How does a binder grip a surface where oily side chains sit right beside charged and polar ones? It has to cover the first kind while repaying the second for any water they lose. That is the problem at this largely helical site on a bacterial DUF6794 domain-containing protein, and our binder is a nanobody. All structures and binding effects here are computed estimates, untested by experiment.

Target sequence: MTDMPAEPWPQTLEEAVESIMAELSQEDKITVRNTPREDLIRFHHGWGTGIRNSFGLWQGNQALLQACNSTFPDDASMVIIEAVWEQLQSS

Starting nanobody: QVQLQESGGGLVQPGGSLRLSCAASGLTFSSYDASWYRQAPGKERELVATTTSIGGRTQYADSVKGRFTISRDNAKNTVSLQMNSLKPEDTAVYYCNLANFRTVLEGDYWGQGTQVTVSS

Co-folded model of the target and the binder:
Amino acid sequence: MTDMPAEPWPQTLEEAVESIMAELSQEDKITVRNTPREDLIRFHHGWGTGIRNSFGLWQGNQALLQACNSTFPDDASMVIIEAVWEQLQSS
Amino acid sequence: QVQLQESGGGLVQPGGSLRLSCAASGLTFSSYDASWYRQAPGKERELVATTTSIGGRTQYADSVKGRFTISRDNAKNTVSLQMNSLKPEDTAVYYCNLANFRTVLEGDYWGQGTQVTVSS
Repeated sequence: MTDMPAEPWPQTLEEAVESIMAELSQEDKITVRNTPREDLIRFHHGWGTGIRNSFGLWQGNQALLQACNSTFPDDASMVIIEAVWEQLQSS
Repeated sequence: QVQLQESGGGLVQPGGSLRLSCAASGLTFSSYDASWYRQAPGKERELVATTTSIGGRTQYADSVKGRFTISRDNAKNTVSLQMNSLKPEDTAVYYCNLANFRTVLEGDYWGQGTQVTVSS
């Protein structure tokens, strides 16, 4: 029997973005908004590490990986970070 | 200042057990997801186990499921990894990591590592 944890993780890109947006402070949002797209890789460690660990990207959240068109958690977390960044540009 | 200190590594025979511990200071430990990573010589660092700050969820790499157990004690600011039925392929430096997806203003934090050697 394959024992998977219960799935409270976001399973879509939209759900992942909503979960992150609910947790970021205004200072965090300003920081992300003001970061040029080409510099978002700077978040790969720290924030990106937290995303990969908390959203189960290493531990079987295949739905979210697929939603990010990614086979690797590192790539998926960057898709999520870019999506958050894109949302913050529209305000 | 944030400090993470691993302990509990050592030499052990195949089939043996070790318990790793990571003590954290200089932060609100209960706010962080805590993980163990390992890195064998010539290989990339890999995630072994995670315990989340909210909900108490634990997650494991397939290679260690059923053999390793991660736990945390927020009162003592520690995360531990009980490693049973050890195999030579578990030989690596083990690192604890604290990360928080709720903020972009901090990096993650890493310990210095503790060596685990499983030899026949």

Numbering runs sequentially along each chain, without an antibody scheme, and every mutation is in the binder. At the start, its third binding loop, CDR3, lies across the target's helices, while CDR1, CDR2 and the framework meet the region around target Trp9, Asn53 and Trp58.

We begin in CDR3, with arginine in place of Phe101 and aspartate in place of Leu105. The phenylalanine rests among target Ile20, Glu23, Gly50, Ile51, Ser54 and Phe55, and the leucine against target Glu27 and Thr31. From what the model says, the pair likely enhances binding, and both are carried forward. Arg101 keeps much of the packing, adding a salt bridge to target Glu23 and a hydrogen bond to Ser54, while Asp105 bonds to the backbone of target Trp47. These gains apparently outweigh the polar contacts lost by binder Asp33, Arg102 and Thr103.

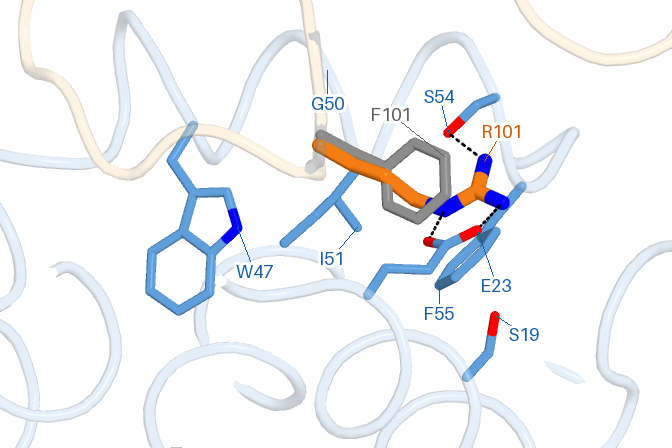
Arginine (orange) in place of Phe101 (gray), with target residues including Glu23, Ser54 and Phe55 in blue. Throughout, dashed lines are the polar contacts of just the one model drawn; the text follows the consensus of the predictions, so the two can differ.

Next comes glycine in place of Asp33, a CDR1 residue that now only grazes target Ser54. After this mutation, the binder is predicted to hold on far more loosely than the best design so far. No reliable bound arrangement emerges. So faint a contact hardly explains this, though glycine may make the loop too flexible.

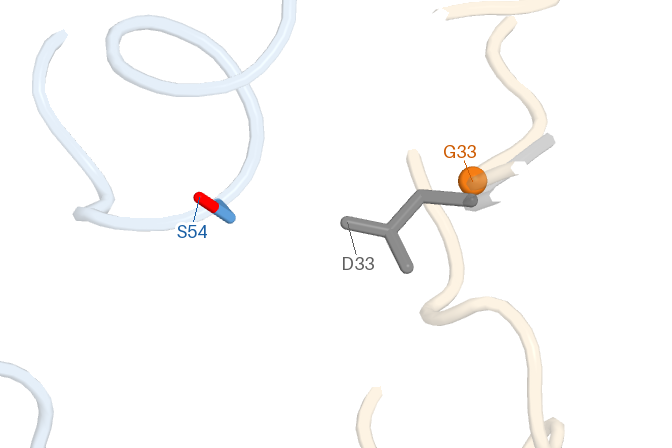
Glycine in place of Asp33, beside target Ser54.

Consider arginine in place of Val104 with tryptophan in place of Glu106. The valine nestles among target Leu24, Asp28, Val32, Phe43 and Trp47; the glutamate touches target Phe43 and pairs with Arg42. Against the best design so far, this variant loses heavily on predicted affinity. The model cannot place it confidently. Arginine probably fits that mostly oily hollow badly, although tryptophan also gives up a salt bridge.

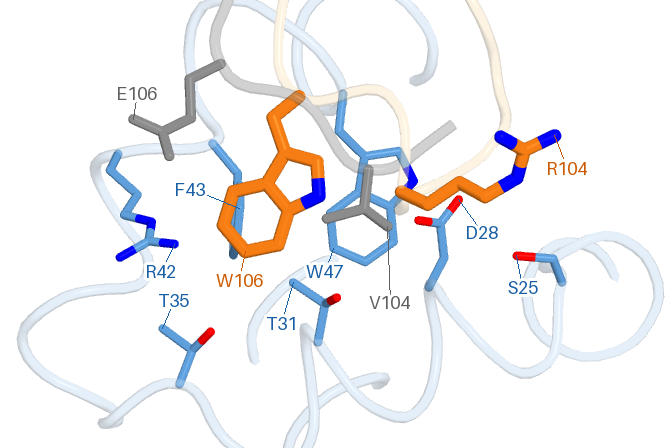
Arginine in place of Val104 and tryptophan in place of Glu106, overlaid on the earlier pose near target Asp28, Arg42 and Phe43.

In CDR2, histidine in place of Gln59 alters a side chain lying against target Trp9. Interaction with the target is expected to be disfavoured. The new contacts are uncertain, but a rigid ring may follow the tryptophan's surface less well than flexible glutamine does.

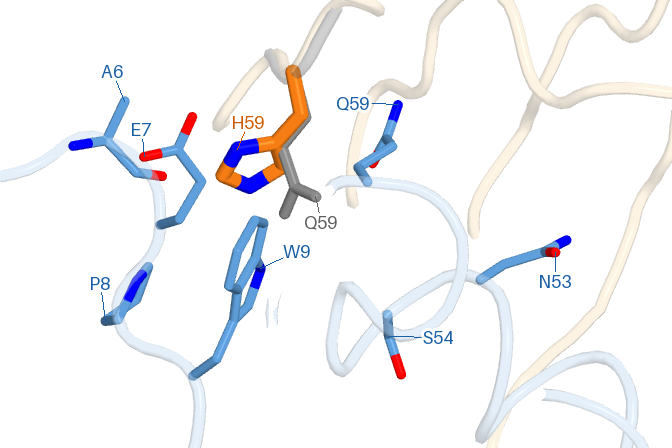
Histidine in place of binder Gln59, overlaid on the earlier pose near target Pro8 and Trp9.

Proline in place of Arg57, which leans on target Pro8, comes with glycine in place of Val104, which occupies the hollow beside target Phe43. The model suggests that this greatly diminishes binding, and it finds no convincing complex. Glycine would leave the hollow empty and proline could distort CDR2; either might be responsible.

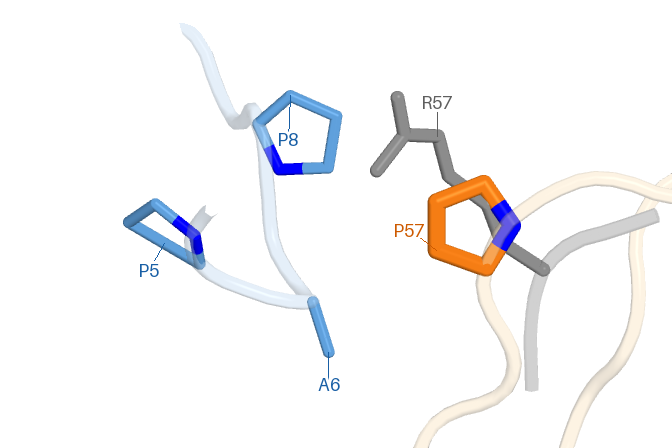
Proline in place of Arg57, overlaid on the earlier pose near target Pro5, Ala6 and Pro8.

Now take serine in place of Asn100 and leucine in place of Glu106. The asparagine brushes target Trp47 and Gly50, while the glutamate lies on target Phe43 and forms its salt bridge with Arg42. The modelled binder holds on more tightly than the best design so far, so both mutations stay. Ser100 makes only light contact, and Leu106 covers the same target pair without the charge. Binder Leu47 gains contact with target Asn53, and binder Asp105 loses a hydrogen bond. Nonpolar packing may be worth more here than the salt bridge, though serine's share is unknown.

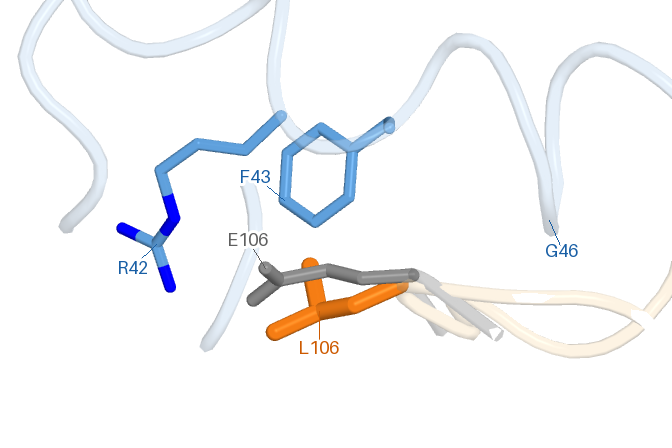
Leucine in place of Glu106, with target Arg42, Phe43 and Gly46.

Threonine in place of Ser100 adds a methyl group where the binder skims target Gly46, Trp47 and Gly50. This variant loses to the best design so far on computed affinity. The light contacts persist, and binder Asp108 even gains packing against target Gly46, so the contacts offer no explanation. Perhaps a branched side chain strains the loop.

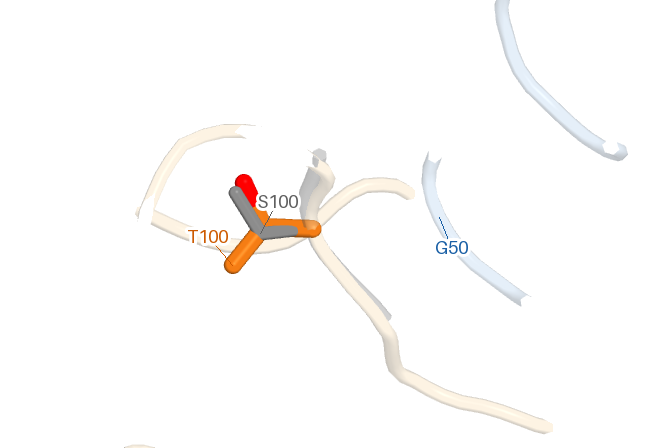
Threonine in place of Ser100, next to target Gly50.

Another variant has tyrosine in place of both Arg102, which touches target Glu23, and Asp108, which meets target His45 and hydrogen-bonds to Thr49. Interaction is predicted to be strongly disfavoured. There is no trustworthy pose to inspect, but a large ring could plausibly disrupt the aspartate's close polar fit, and removing a positive charge near target Glu23 may also cost something.

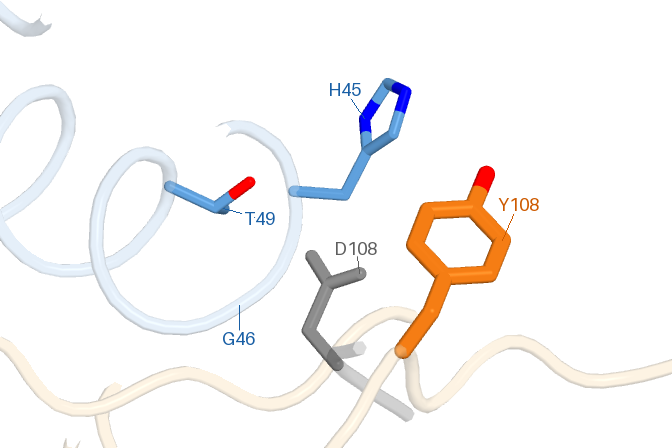
Tyrosine in place of Asp108, with target His45, Gly46 and Thr49.

Back in CDR2, we have tyrosine in place of Arg57, which in the current complex forms a salt bridge with target Glu7. According to the model, this likely enhances binding, and it is carried forward. Tyr57 lies against target Pro8, and binder Asp105 gains contact with target Gly46. Aromatic rings stack well on proline, which may be worth more than an ion pair competing with water.

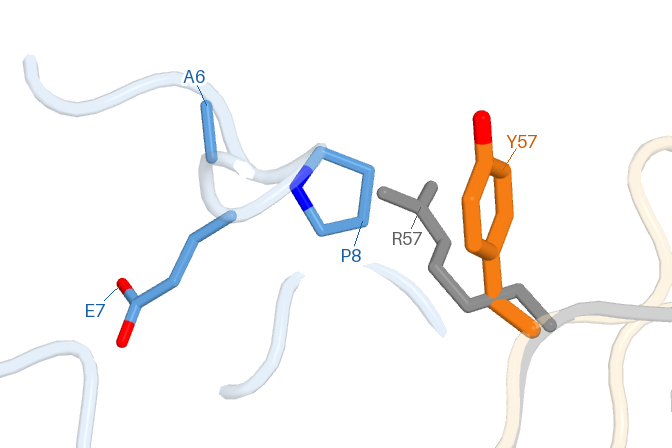
Tyrosine in place of Arg57, with target Ala6, Glu7 and Pro8.

Threonine in place of Val104 exchanges a methyl for a hydroxyl among target Leu24, Val32, Phe43 and Trp47. The binder is then expected to hold on much more loosely than the best design so far. Its position becomes uncertain. Since the two side chains have nearly the same shape, the likely cost is burying a polar group in oily surroundings.

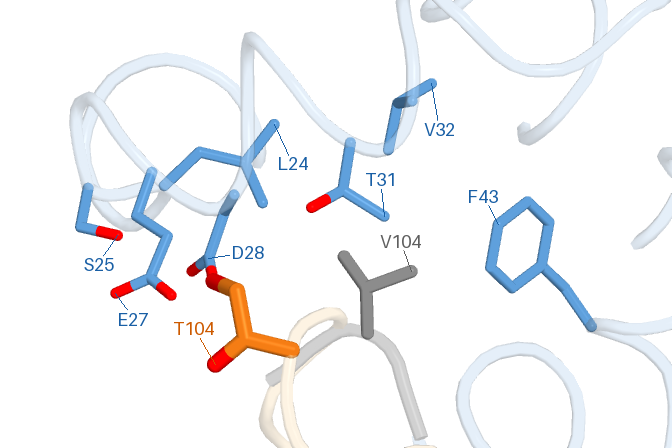
Threonine in place of Val104, among target Leu24, Asp28, Val32 and Phe43.

Leucine in place of Arg101 is paired with glutamate in place of Asp108. The arginine bonds to target Glu23 and Ser54, the aspartate to target Thr49 and the Gly46 backbone. On predicted affinity, this variant loses by a wide margin, and no dependable complex results. Leucine cannot make arginine's polar side-chain contacts, and the longer glutamate may overshoot its partners.

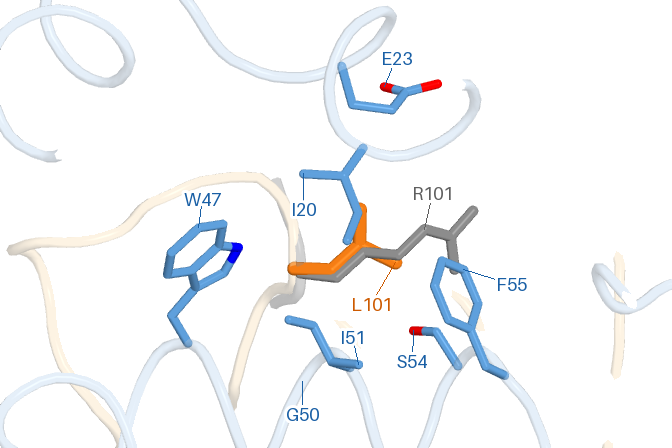
Leucine in place of Arg101, with target Glu23, Ile51, Ser54 and Phe55.

Asparagine in place of Asp33 keeps the size but removes the charge of a residue in glancing contact with target Ser54. In the model, interaction is heavily disfavoured, and the binder has no well-defined position. Taken with the glycine result, this suggests that the carboxylate itself matters, although the contacts do not show why.

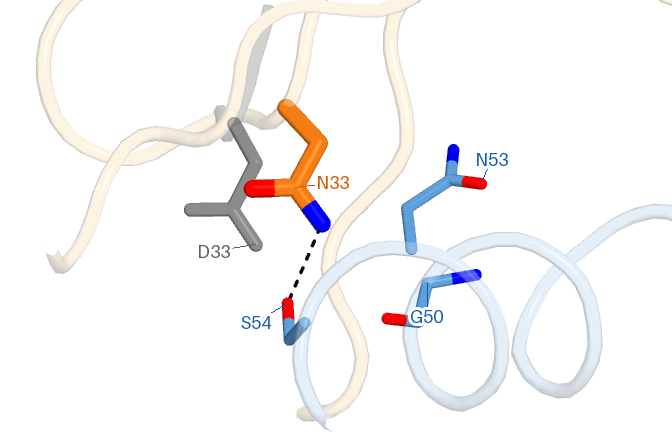
Asparagine in place of Asp33, near target Gly50, Asn53 and Ser54.

Next are aspartate in place of Thr103, which skirts target Leu24, Asp28 and Trp47, and glutamate in place of Leu106, which covers target Arg42 and Phe43. From what the model says, binding likely falls sharply, with no credible pose. The new aspartate may be repelled by target Asp28, but leucine's nonpolar surface disappears at the same time.

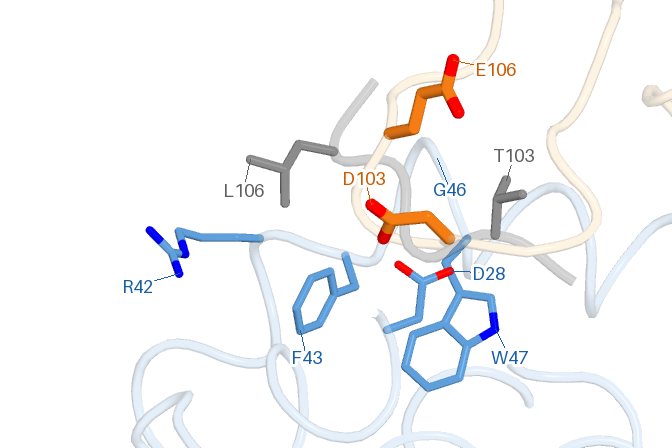
Aspartate in place of Thr103 and glutamate in place of Leu106, overlaid on the earlier pose near target Asp28, Arg42 and Phe43.

Lysine in place of Arg101, the partner of target Glu23 and Ser54, accompanies alanine in place of Gly107, which just reaches target His45 and Gly46. The predicted grip is far looser than that of the best design so far. Lys101 keeps the salt bridge but loses contact with target Gly50 and Ser54, while Ala107 touches as lightly as glycine did. Charge alone may not replace arginine's flat, hydrogen-bonding tip, or the loop may need glycine's freedom.

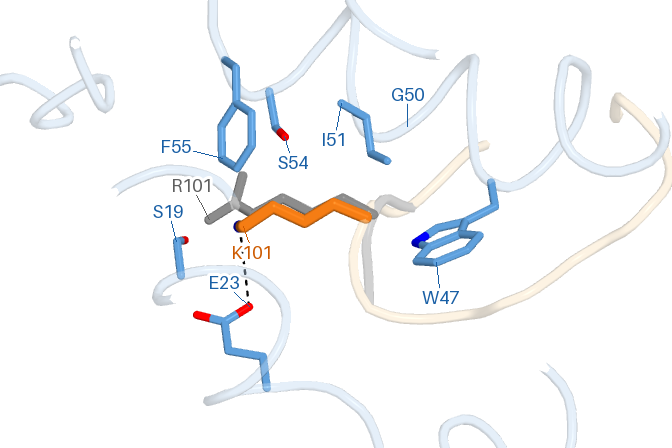
Lysine in place of Arg101, with target Glu23, Gly50, Ser54 and Phe55.

Now consider tryptophan in place of Tyr57, which rests on target Pro8, and threonine in place of Asp105, which meets target Gly46 and the Trp47 backbone. This variant loses on modelled affinity against the best design so far. The binder shifts: Trp57 moves onto target Trp58 and Gln59, and Thr105 only grazes target Thr31. Binder Ser35 and Tyr37 lose their hydrogen bonds to target Asn53. New bonds, from binder Asp33 to that asparagine and from Tyr37 to target His45, seemingly do not compensate.

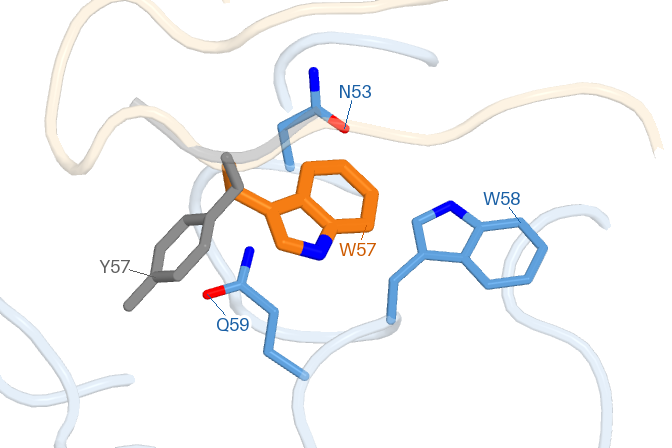
Tryptophan in place of Tyr57, with the earlier binder overlaid on the new pose near target Asn53, Trp58 and Gln59.

Alanine in place of Ser35, which hydrogen-bonds to target Asn53, comes with histidine in place of Arg102, which lies against target Glu23. Interaction is computed to be strongly disfavoured. His102 still touches the glutamate, but Ala35 cannot make the hydrogen bond, and binder Tyr37, Val104 and Asp105 each lose some packing. The missing hydroxyl is a plausible cause, though histidine may contribute.

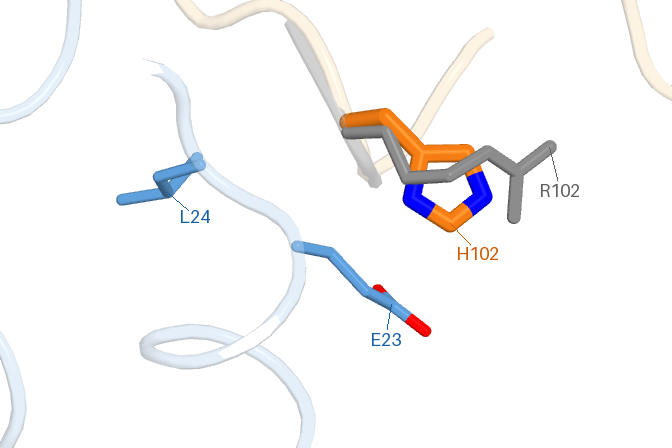
Histidine in place of Arg102, beside target Glu23 and Leu24.

Take glutamine in place of Arg101, which pairs with target Glu23, and isoleucine in place of Leu106, which sits on target Arg42 and Phe43. The model indicates that binding is likely much diminished, and it leaves the geometry unresolved. Neutral glutamine cannot form the salt bridge, and isoleucine's branch near the backbone may fit less well.

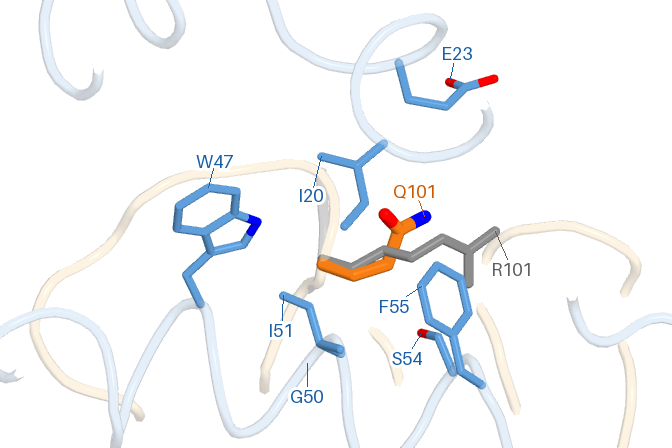
Glutamine in place of Arg101, with target Glu23, Trp47, Ser54 and Phe55.

Leucine in place of Ala99 enlarges a side chain that abuts target Thr49. Afterwards, the binder is predicted to hold on far more loosely than the best design so far. No clear docking arrangement remains. Probably there is room for a methyl group here and little more.

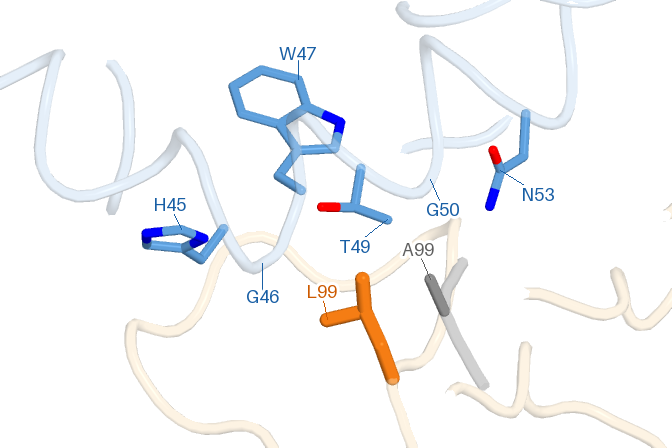
Leucine in place of Ala99, near target Gly46, Thr49 and Asn53.

Asparagine in place of Ser100 and phenylalanine in place of Arg101 restore two starting residues. The serine lightly meets target Gly46, Trp47 and Gly50, and the arginine bonds to target Glu23 and Ser54. Against the best design so far, the variant loses badly on predicted affinity. Phe101 recovers its original packing but cannot make those bonds, and binder Tyr37 lets go of target Asn53. This fits a preference for arginine, although position 100 changes too.

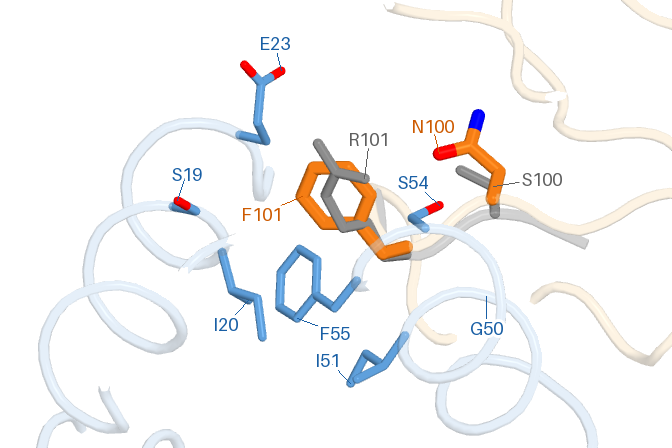
Asparagine in place of Ser100 and phenylalanine in place of Arg101, with target Ile20, Glu23, Gly50 and Phe55.

The best design overall is therefore the one carrying Tyr57, Ser100, Arg101, Asp105 and Leu106. It is predicted to bind far better than the starting nanobody, with moderate confidence in the modelled interface.

Final sequence: QVQLQESGGGLVQPGGSLRLSCAASGLTFSSYDASWYRQAPGKERELVATTTSIGGYTQYADSVKGRFTISRDNAKNTVSLQMNSLKPEDTAVYYCNLASRRTVDLGDYWGQGTQVTVSS

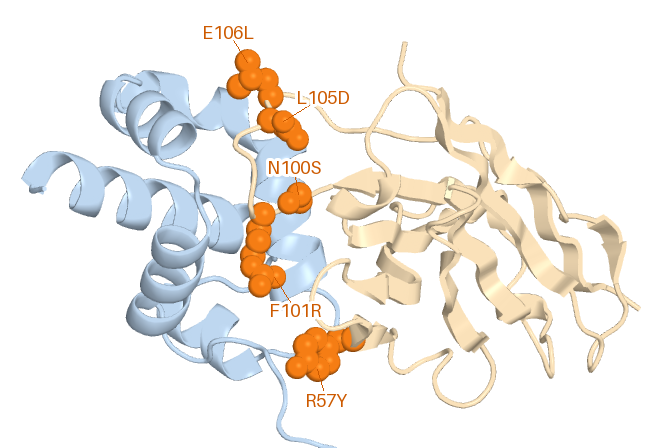
The whole final complex, with the target pale blue, the binder pale orange and the side chains that differ from the start as orange spheres.

For this target, the predictions favour a CDR3 that matches oily and polar patches closely. Binder position 104 wants a compact nonpolar side chain, valine, in the hollow lined by target Leu24, Val32, Phe43 and Trp47. Arginine at 101 appears to combine packing with bonds to target Glu23 and Ser54. Leucine at 106 covers target Arg42 and Phe43, while aspartates at 105 and 108 engage the target from Gly46 to Thr49. Apart from the valine, these preferences rest on paired mutations and are less certain.

Outside CDR3, the predictions favour tyrosine at 57 against target Pro8, glutamine at 59 against target Trp9, and aspartate at 33 despite its slight contact. The favoured pose also keeps binder Ser35, Tyr37 and Asn97 hydrogen-bonded to target Asn53. The modelled results argue against polarity at 104, extra bulk at 99 or 100 and loss of the charge at 33, and against assuming that a similar side chain is a safe substitute.